Substitutions in an antibody Fv modelled against a bacterial DapH/DapD/GlmU-related protein

Target protein, possibly a single domain, with residues cited unprefixed: MFIAPNVVLTTAGHPVEPGPRVVGWEFARPITLGDNVWLGAGVLVMPGVTIGAGTTIGAGSVVTRDIPAGVVAVGNPCRVLRSI

Starting Fv, with heavy (H:) and light (L:) chains each numbered sequentially: VH: EVQLLESGGGLVQPGGSLRLSCAASGFTFSDYHMSWVRQAPGKGLEWVSAIYPNPDNTYYADSVKGRFTISRDNSKNTLYLQMNSLRAEDTAVYYCARENVLLWMALDLWGRGTLVTVSS VL: QSVLTQPPSVSAAPGQKVTISCSGSSSNIAGKAISWYQQLPGTAPKLLIYDDDERPSGIPDRFSGSKSGTSATLGITGLQTGDEADYYCGTYQASTARYVFGGGTKLTVL

Modelled complex:
């Protein structure tokens, strides 16, 4: 597993809906990284995301959803480019 | 056209072996994840196994791990499932399916299925 | 227990709307891409919906998908007798690289 500089793994958040947010609801959801994952510099991973084993996340990506194993994914929001 | 065609199903005794094949045409087979999905008579769908474009990357359901081996020959556009130590509960129609990484691993192409019957 | 839970059956009259639910055993169905599959009697499954709400080419817009919280929903409007089929939700589990299906829902058009 390789994690480049300035990677942020965020496990806490608030609902996007105004009602629950106004009354102070918040949550914490674990992030799971598979074996041999490579996170590029400045990657941000959102709460509750699983990144499958052997996957590479391109620098500066914002990972808002689970990413399959064995792929290259990039962008904001992060999307699969191809299989490795 | 874009197609998957399974073959190799049949009647086999418990403890026996069978090899399924799936011929792919109309797309670049070597670029895709491939999988086997089975359906016992009157039951739902059960994912069995998948193989990546790199054929060393293979994955199995717990119900078949150690007994089944998925493989592919990219030069022949063919997917295989070697099934050993067969049990009555392996009786099912076996579908070949294509997993599409650009569709978030959805199974976007299915074969017609081939029936495997395991009975004494 | 199945990771994805569906009602065993639903029914509605021709021309009506029906919904089929798919719920997870945990709150993590959010952030996953849910697909829906149609299996007409005696045929192979066919992809209806991927990525929660996207239709592949050739699927009419009377089929729709949505997801909220721990549940995904397939909606079918303008029901036709040819829509009688089994419907399965499915999702990829990134942690294990395995695919899972819901138990299936039999749709009867009465």
């Amino acid at each position: 597993m390789f994690i480049a500089p300035n990677v942020v793994l965020t496990t806490a958040g608030h609902p996007v809906e105004p009602g629950p947010r106004v009354v102070g609801w918040e949550f914490a959801r674990p992030i799971t990284l598979g074996d041999n994952v490579w996170l590029g510099a400045g990657v941000l991973v959102m709460p509750g995301v699983t990144i499958g084993a052997g996957t590479t996340i391109g620098a500066g990506s914002v990972v808002t959803r689970d990413i399959p194993a064995g792929v290259v994914a990039v962008g904001n929001p992060c999307r699969v480019l191809r299989s490795i | 056209e874009v197609q998957l065609l399974e073959s190799g199903g049949g009647l086999v005794q418990p403890g026996g072996s069978l090899r399924l094949s799936c011929a792919a045409s109309g797309f670049t087979f070597s670029d895709y994840h491939m999988s086997w999905v089975r359906q016992a008579p009157g039951k739902g769908l059960e994912w069995v196994s998948a193989i990546y474009p790199n054929p060393d990357n293979t994955y199995y359901a717990d119900s078949v791990k150690g007994r089944f081996t998925i493989s592919r020959d990219n030069s022949k556009n063919t997917l295989y499932l070697q099934m050993n130590s067969l049990r009555a509960e392996d009786t099912a129609v076996y579908y070949c399916a294509r997993e599409n990484v650009l569709l978030w691993m959805a199974l976007d192409l299915w074969g017609r299925g081939t029936l495997v019957t395991v009975s004494s | 227990q199945s990771v994805l839970t569906q009602p065993p059956s639903v029914s509605a009259a021709p021309g009506q709307k029906v919904t089929i639910s798919c719920s997870g055993s945990s709150s993590n169905i959010a952030g996953k891409a849910i697909s829906w599959y149609q299996q007409l009697p005696g045929t192979a499954p066919k992809l209806l919906i991927y990525d929660d709400d996207e239709r592949p080419s050739g699927i009419p817009d009377r089929f729709s998908g949505s997801k909220s919280g721990t549940s995904a929903t397939l909606g079918i409007t303008g029901l036709q007798t040819g829509d009688e089929a089994d419907y399965y939700c499915g999702t990829y589990q990134a942690s294990t690289a395995r695919y899972v299906f819901g138990g299936g829902t039999k749709l009867t058009v009465l």

Every structure and effect reported here was computed, and none was measured.

The substitution L:Y92G was expected to weaken the complex greatly. In CDR-L3, L:Tyr92 had rested against Pro68 and hydrogen-bonded to the backbone of Ala69. Glycine could do neither, and no reliable binding arrangement emerged. The starting design remained the baseline.

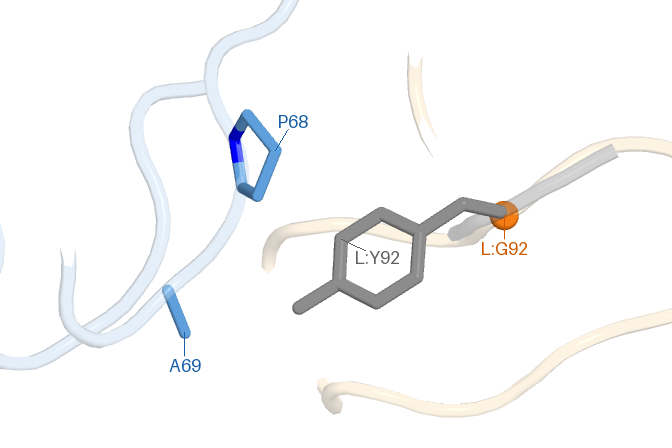
L:Y92G beside Pro68 and Ala69, with the old side chain gray, the new one orange and target residues blue. Only one of the repeated predictions is pictured each time, with dashes for its possible hydrogen bonds; a bond that most other predictions lack is treated as absent in the text.

Against that baseline, a variant combining L:D51L and L:A94D ranked far lower for predicted binding and was dropped. L:Asp51 in CDR-L2 had formed a salt bridge with Arg65, and L:Ala94 in CDR-L3 had touched Thr50. The new complex was too uncertain to interpret, though either removing a paired charge or putting one at a packing site could have been costly.

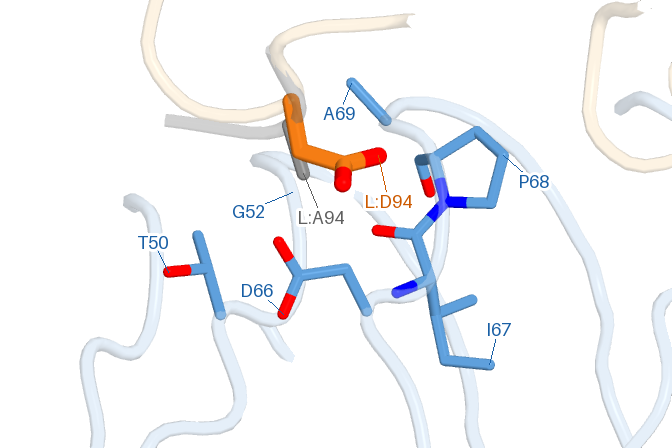
L:A94D near Thr50, Asp66 and Pro68.

With L:G31R and L:Y92I, the Fv became a stronger predicted binder and the new baseline. In CDR-L1, L:Arg31 kept glycine's main-chain hydrogen bond with Asp66, while adding packing on Gly48 and Val49 and a hydrogen bond to the Gly48 backbone. L:Ile92 still met Pro68 but lost the Ala69 bond. The added contacts plausibly outweighed that loss and the like charge of nearby Arg29.

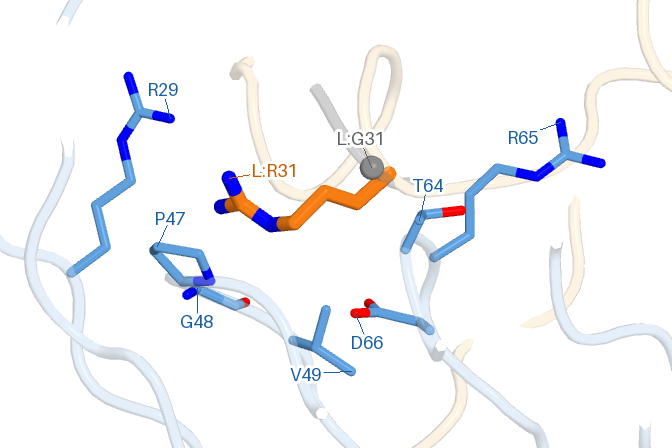
L:G31R among Arg29, Gly48, Val49 and Asp66.

The variant pairing H:H33Y and L:R31L was predicted to bind far more loosely than the baseline and was discarded. In CDR-H1, H:Tyr33 lay against Ser83, as histidine had, and added a hydrogen bond to the Gly70 backbone. L:Leu31 touched Gly48 and Arg65 but lost the Gly48 hydrogen bond and Val49 contact, while H:Leu102 left Leu81. These modest changes did not readily explain so large a decline.

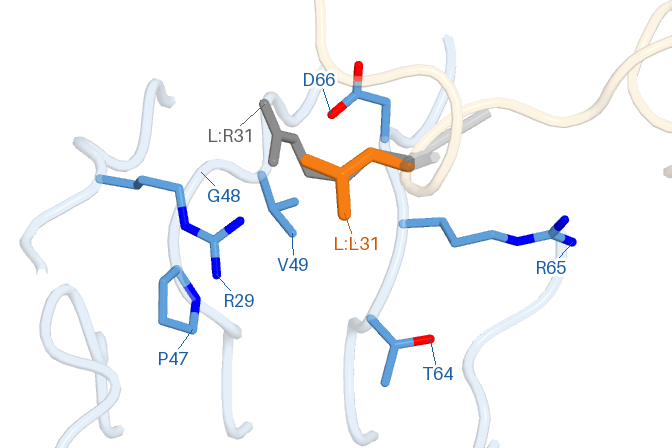
L:R31L near Gly48, Val49 and Arg65.

Predicted engagement of the target intensified with H:N57T and L:Q93E, and both were carried forward. Neither position, in CDR-H2 and CDR-L3 respectively, touched the target consistently before or after, and the salt bridge from L:Lys32 to Asp66 disappeared. The contacts did not account for the gain.

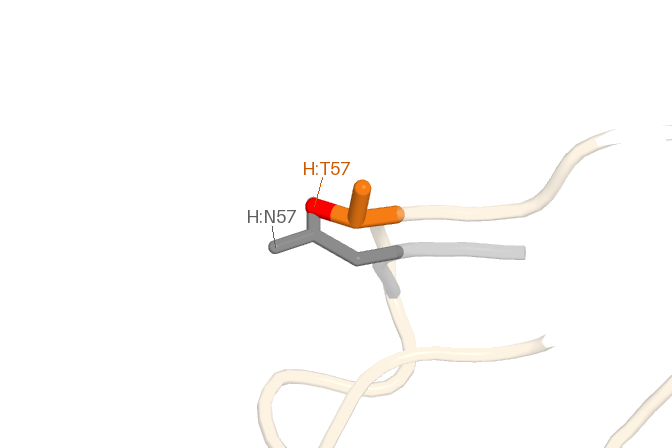
H:N57T, with no target residue close enough to draw.

Together, L:N28D and L:R31L were expected to leave the complex about as stable, so the baseline stood. In CDR-L1, L:Asp28 formed a salt bridge with Arg29 where asparagine had made no lasting contact, and L:Lys32 regained Asp66. L:Leu31 escaped arginine's repulsion with Arg29 but gave up the Gly48 hydrogen bond and Val49 packing. Gains and losses may have cancelled.

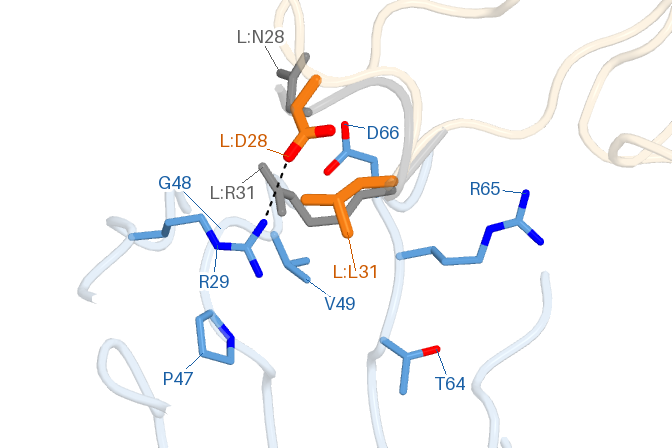
L:N28D and L:R31L near Arg29, Gly48 and Asp66.

The H:H33F variant ranked below the baseline for predicted binding and was set aside. Here H:His33 had hydrogen-bonded to Ser83, whereas phenylalanine could only lie against it. L:Ala94 also lost contact with Asp66, although the L:Lys32 salt bridge returned. The serine hydroxyl seemed to prefer a polar partner.

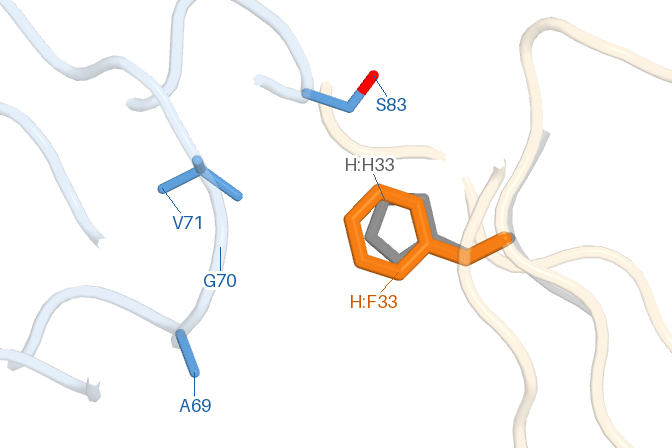
H:H33F near Gly70 and Ser83.

Introducing L:I92Y gave a stronger predicted binder, which became the baseline. Isoleucine had by now only grazed Pro68, while the restored tyrosine packed against it and recovered the Ala69 backbone bond. Aromatic faces suit proline rings, and the hydroxyl added a polar anchor. L:Lys32 also paired with Asp66 again. This reversal suggested that L:G31R had driven the earlier joint gain.

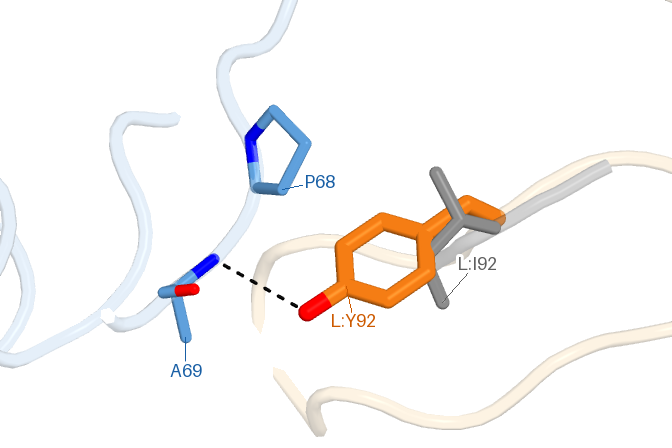
L:I92Y beside Pro68 and Ala69.

A variant bearing L:R31Y and L:Y92H was modelled as a looser binder and was not kept. In this baseline, L:Arg31 hydrogen-bonded to the Pro47 and Thr64 backbones. L:Tyr31 kept the Pro47 bond and gained one to Arg29, but lost Thr64 and Val49. The shorter L:His92 met Pro68 without bonding to Ala69, and L:Glu93 approached the like-charged Asp66. Either substitution could have contributed.

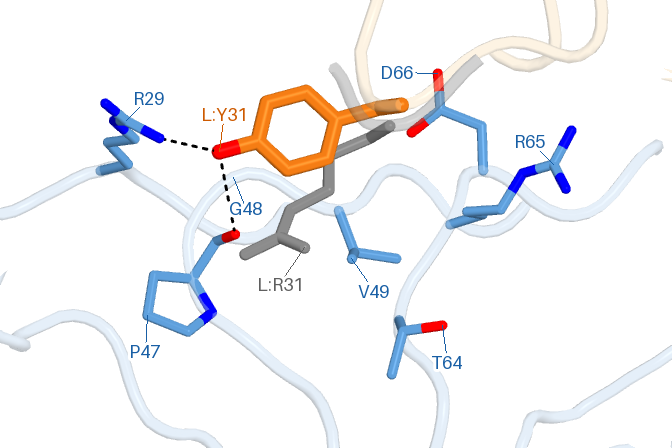
L:R31Y among Arg29, Pro47, Val49 and Thr64.

Predicted engagement persisted essentially unchanged with L:R31L alone, and arginine was retained. Leucine lost the hydrogen bonds to Pro47 and Thr64 but preserved packing on Gly48 and Val49 and the main-chain bond with Asp66. Covering this patch therefore appeared to matter more than charge. The result also cast suspicion on H:H33Y in the earlier pairing, although that baseline differed.

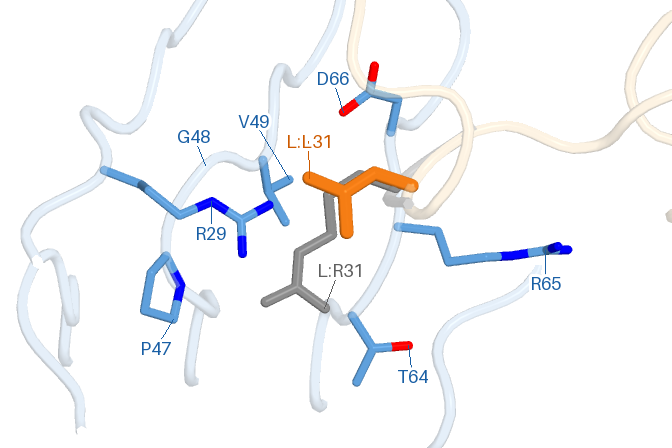
L:R31L near Pro47, Gly48, Val49 and Thr64.

The substitutions H:H33Q and L:K32D were expected to weaken the complex greatly and were not adopted. H:Gln33 preserved the hydrogen bond to Ser83, but L:Asp32 turned a salt bridge with Asp66 into a meeting of like charges. Salt bridges from L:Asp51 to Arg79 and L:Asp52 to Arg65 also vanished, and H:Trp104 left Pro68. Charge reversal was the likelier cause, though it was not tested alone.

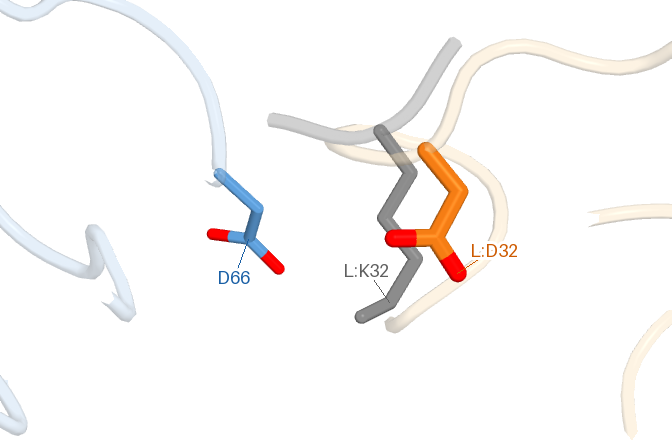
L:K32D beside Asp66.

The L:S27G variant ranked about level with the baseline for predicted binding and did not replace it. In CDR-L1, L:Ser27 had only brushed Arg29, and glycine made no persistent contact, so there was apparently little to lose.

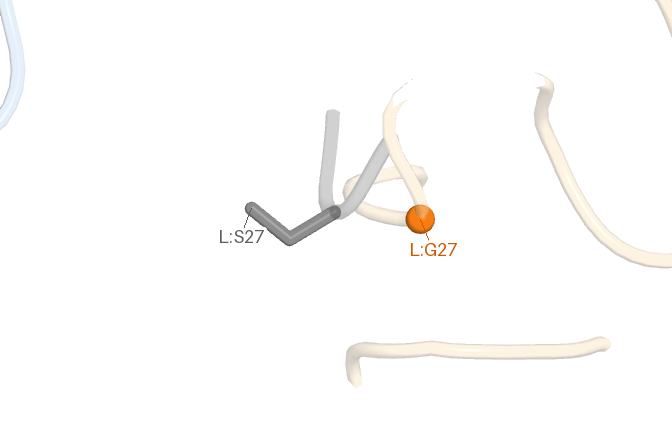
L:S27G, with the old binder laid onto the new pose and no target residue close enough to draw.

With H:Y59R and L:R31M, the Fv ended up a weaker predicted binder, and the baseline held. H:Arg59 in CDR-H2 lost tyrosine's faint contact with Ala69, while nearby H:Tyr52 lost its Ala69 backbone bond and Gly70 packing. L:Met31 still touched Gly48 but relinquished Val49, Pro47 and Thr64. Disturbance of CDR-H2 and poorer coverage by methionine were both plausible causes.

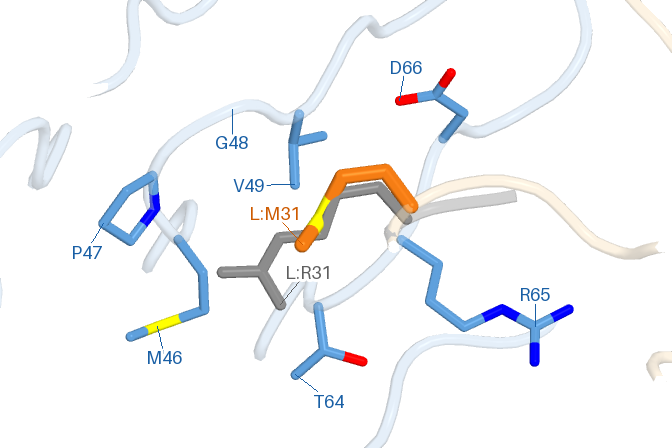
L:R31M near Pro47, Gly48, Val49 and Thr64.

The variant combining H:W104G and L:Y92F was predicted to bind more loosely and was left behind. In CDR-H3, the broad indole of H:Trp104 had covered Ile67, Pro68, Arg79 and Val80, a surface that glycine left bare. L:Phe92 kept Pro68 but lacked the hydroxyl for Ala69, and L:Asp51 parted from Arg65 and Arg79. The cost could not be divided between the substitutions.

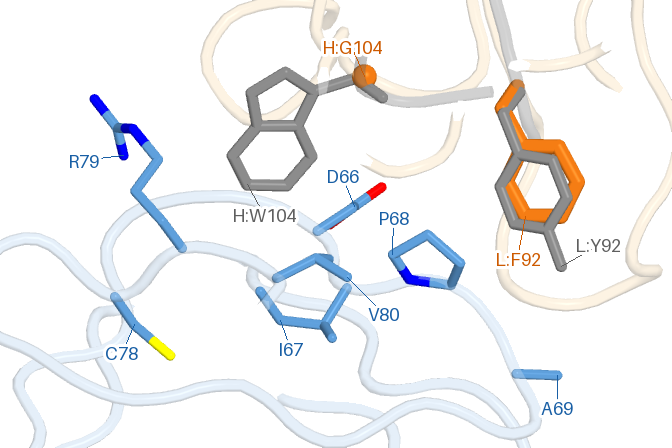
H:W104G and L:Y92F around Ile67, Pro68, Ala69, Arg79 and Val80.

Predicted engagement waned with L:Y92V and L:S95L, leaving the baseline in place. In CDR-L3, L:Leu95 packed against Thr32 and Thr50, where serine had merely skimmed Thr50. However, L:Val92 scarcely reached Pro68 and made no bond to Ala69, and H:Trp104 also lost Pro68. The new packing apparently could not compensate.

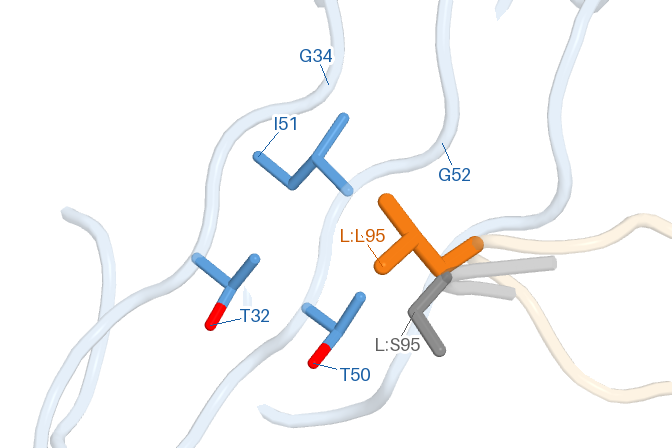
L:S95L near Thr32 and Thr50.

The best design overall carried H:N57T, L:G31R and L:Q93E, with tyrosine restored at L:92. It had a confidently modelled interface and was predicted to bind far better than the starting Fv.

Final sequence: VH: EVQLLESGGGLVQPGGSLRLSCAASGFTFSDYHMSWVRQAPGKGLEWVSAIYPNPDTTYYADSVKGRFTISRDNSKNTLYLQMNSLRAEDTAVYYCARENVLLWMALDLWGRGTLVTVSS VL: QSVLTQPPSVSAAPGQKVTISCSGSSSNIARKAISWYQQLPGTAPKLLIYDDDERPSGIPDRFSGSKSGTSATLGITGLQTGDEADYYCGTYEASTARYVFGGGTKLTVL

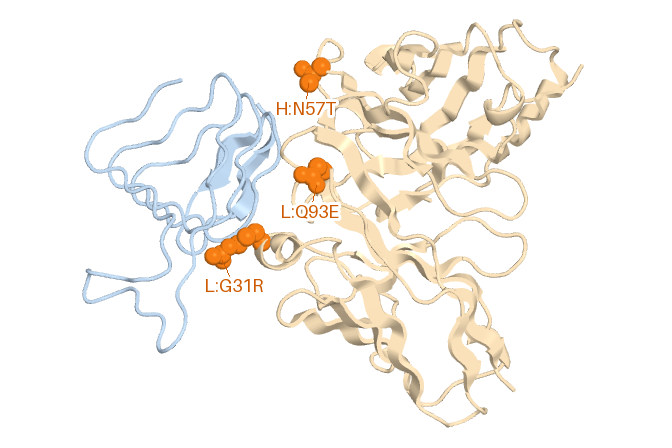
The whole final complex, with the target pale blue, the binder pale orange and side chains that differ from the start as orange spheres.

The predictions favored an interface centred on the target loop from Arg65 to Ala69. At L:92 they favored tyrosine, which both covered Pro68 and hydrogen-bonded to Ala69. H:Trp104 supplied broad packing alongside it, supported by H:Met105 on Pro68, H:Val101 on Val80 and H:Tyr52 on Ala69, although these residues were never varied alone. At L:31, a side chain covering Gly48 and Val49 appeared preferable to glycine, with arginine and leucine serving about equally.

Around this core, the predictions favored complementary charges, with L:Lys32 facing Asp66 and the acidic L:Asp51 and L:Asp52 facing the patch formed by Arg65 and Arg79. Histidine at H:33 suited Ser83, while H:Thr57 and L:Glu93 helped as a pair for reasons that remained unclear. The predictions argued against glycine or isoleucine at L:92 and phenylalanine at H:33. Less certainly, since the evidence came from paired substitutions, they also disfavored other replacements at these positions, an acid at L:32, and the loss of H:Trp104 or L:Asp51.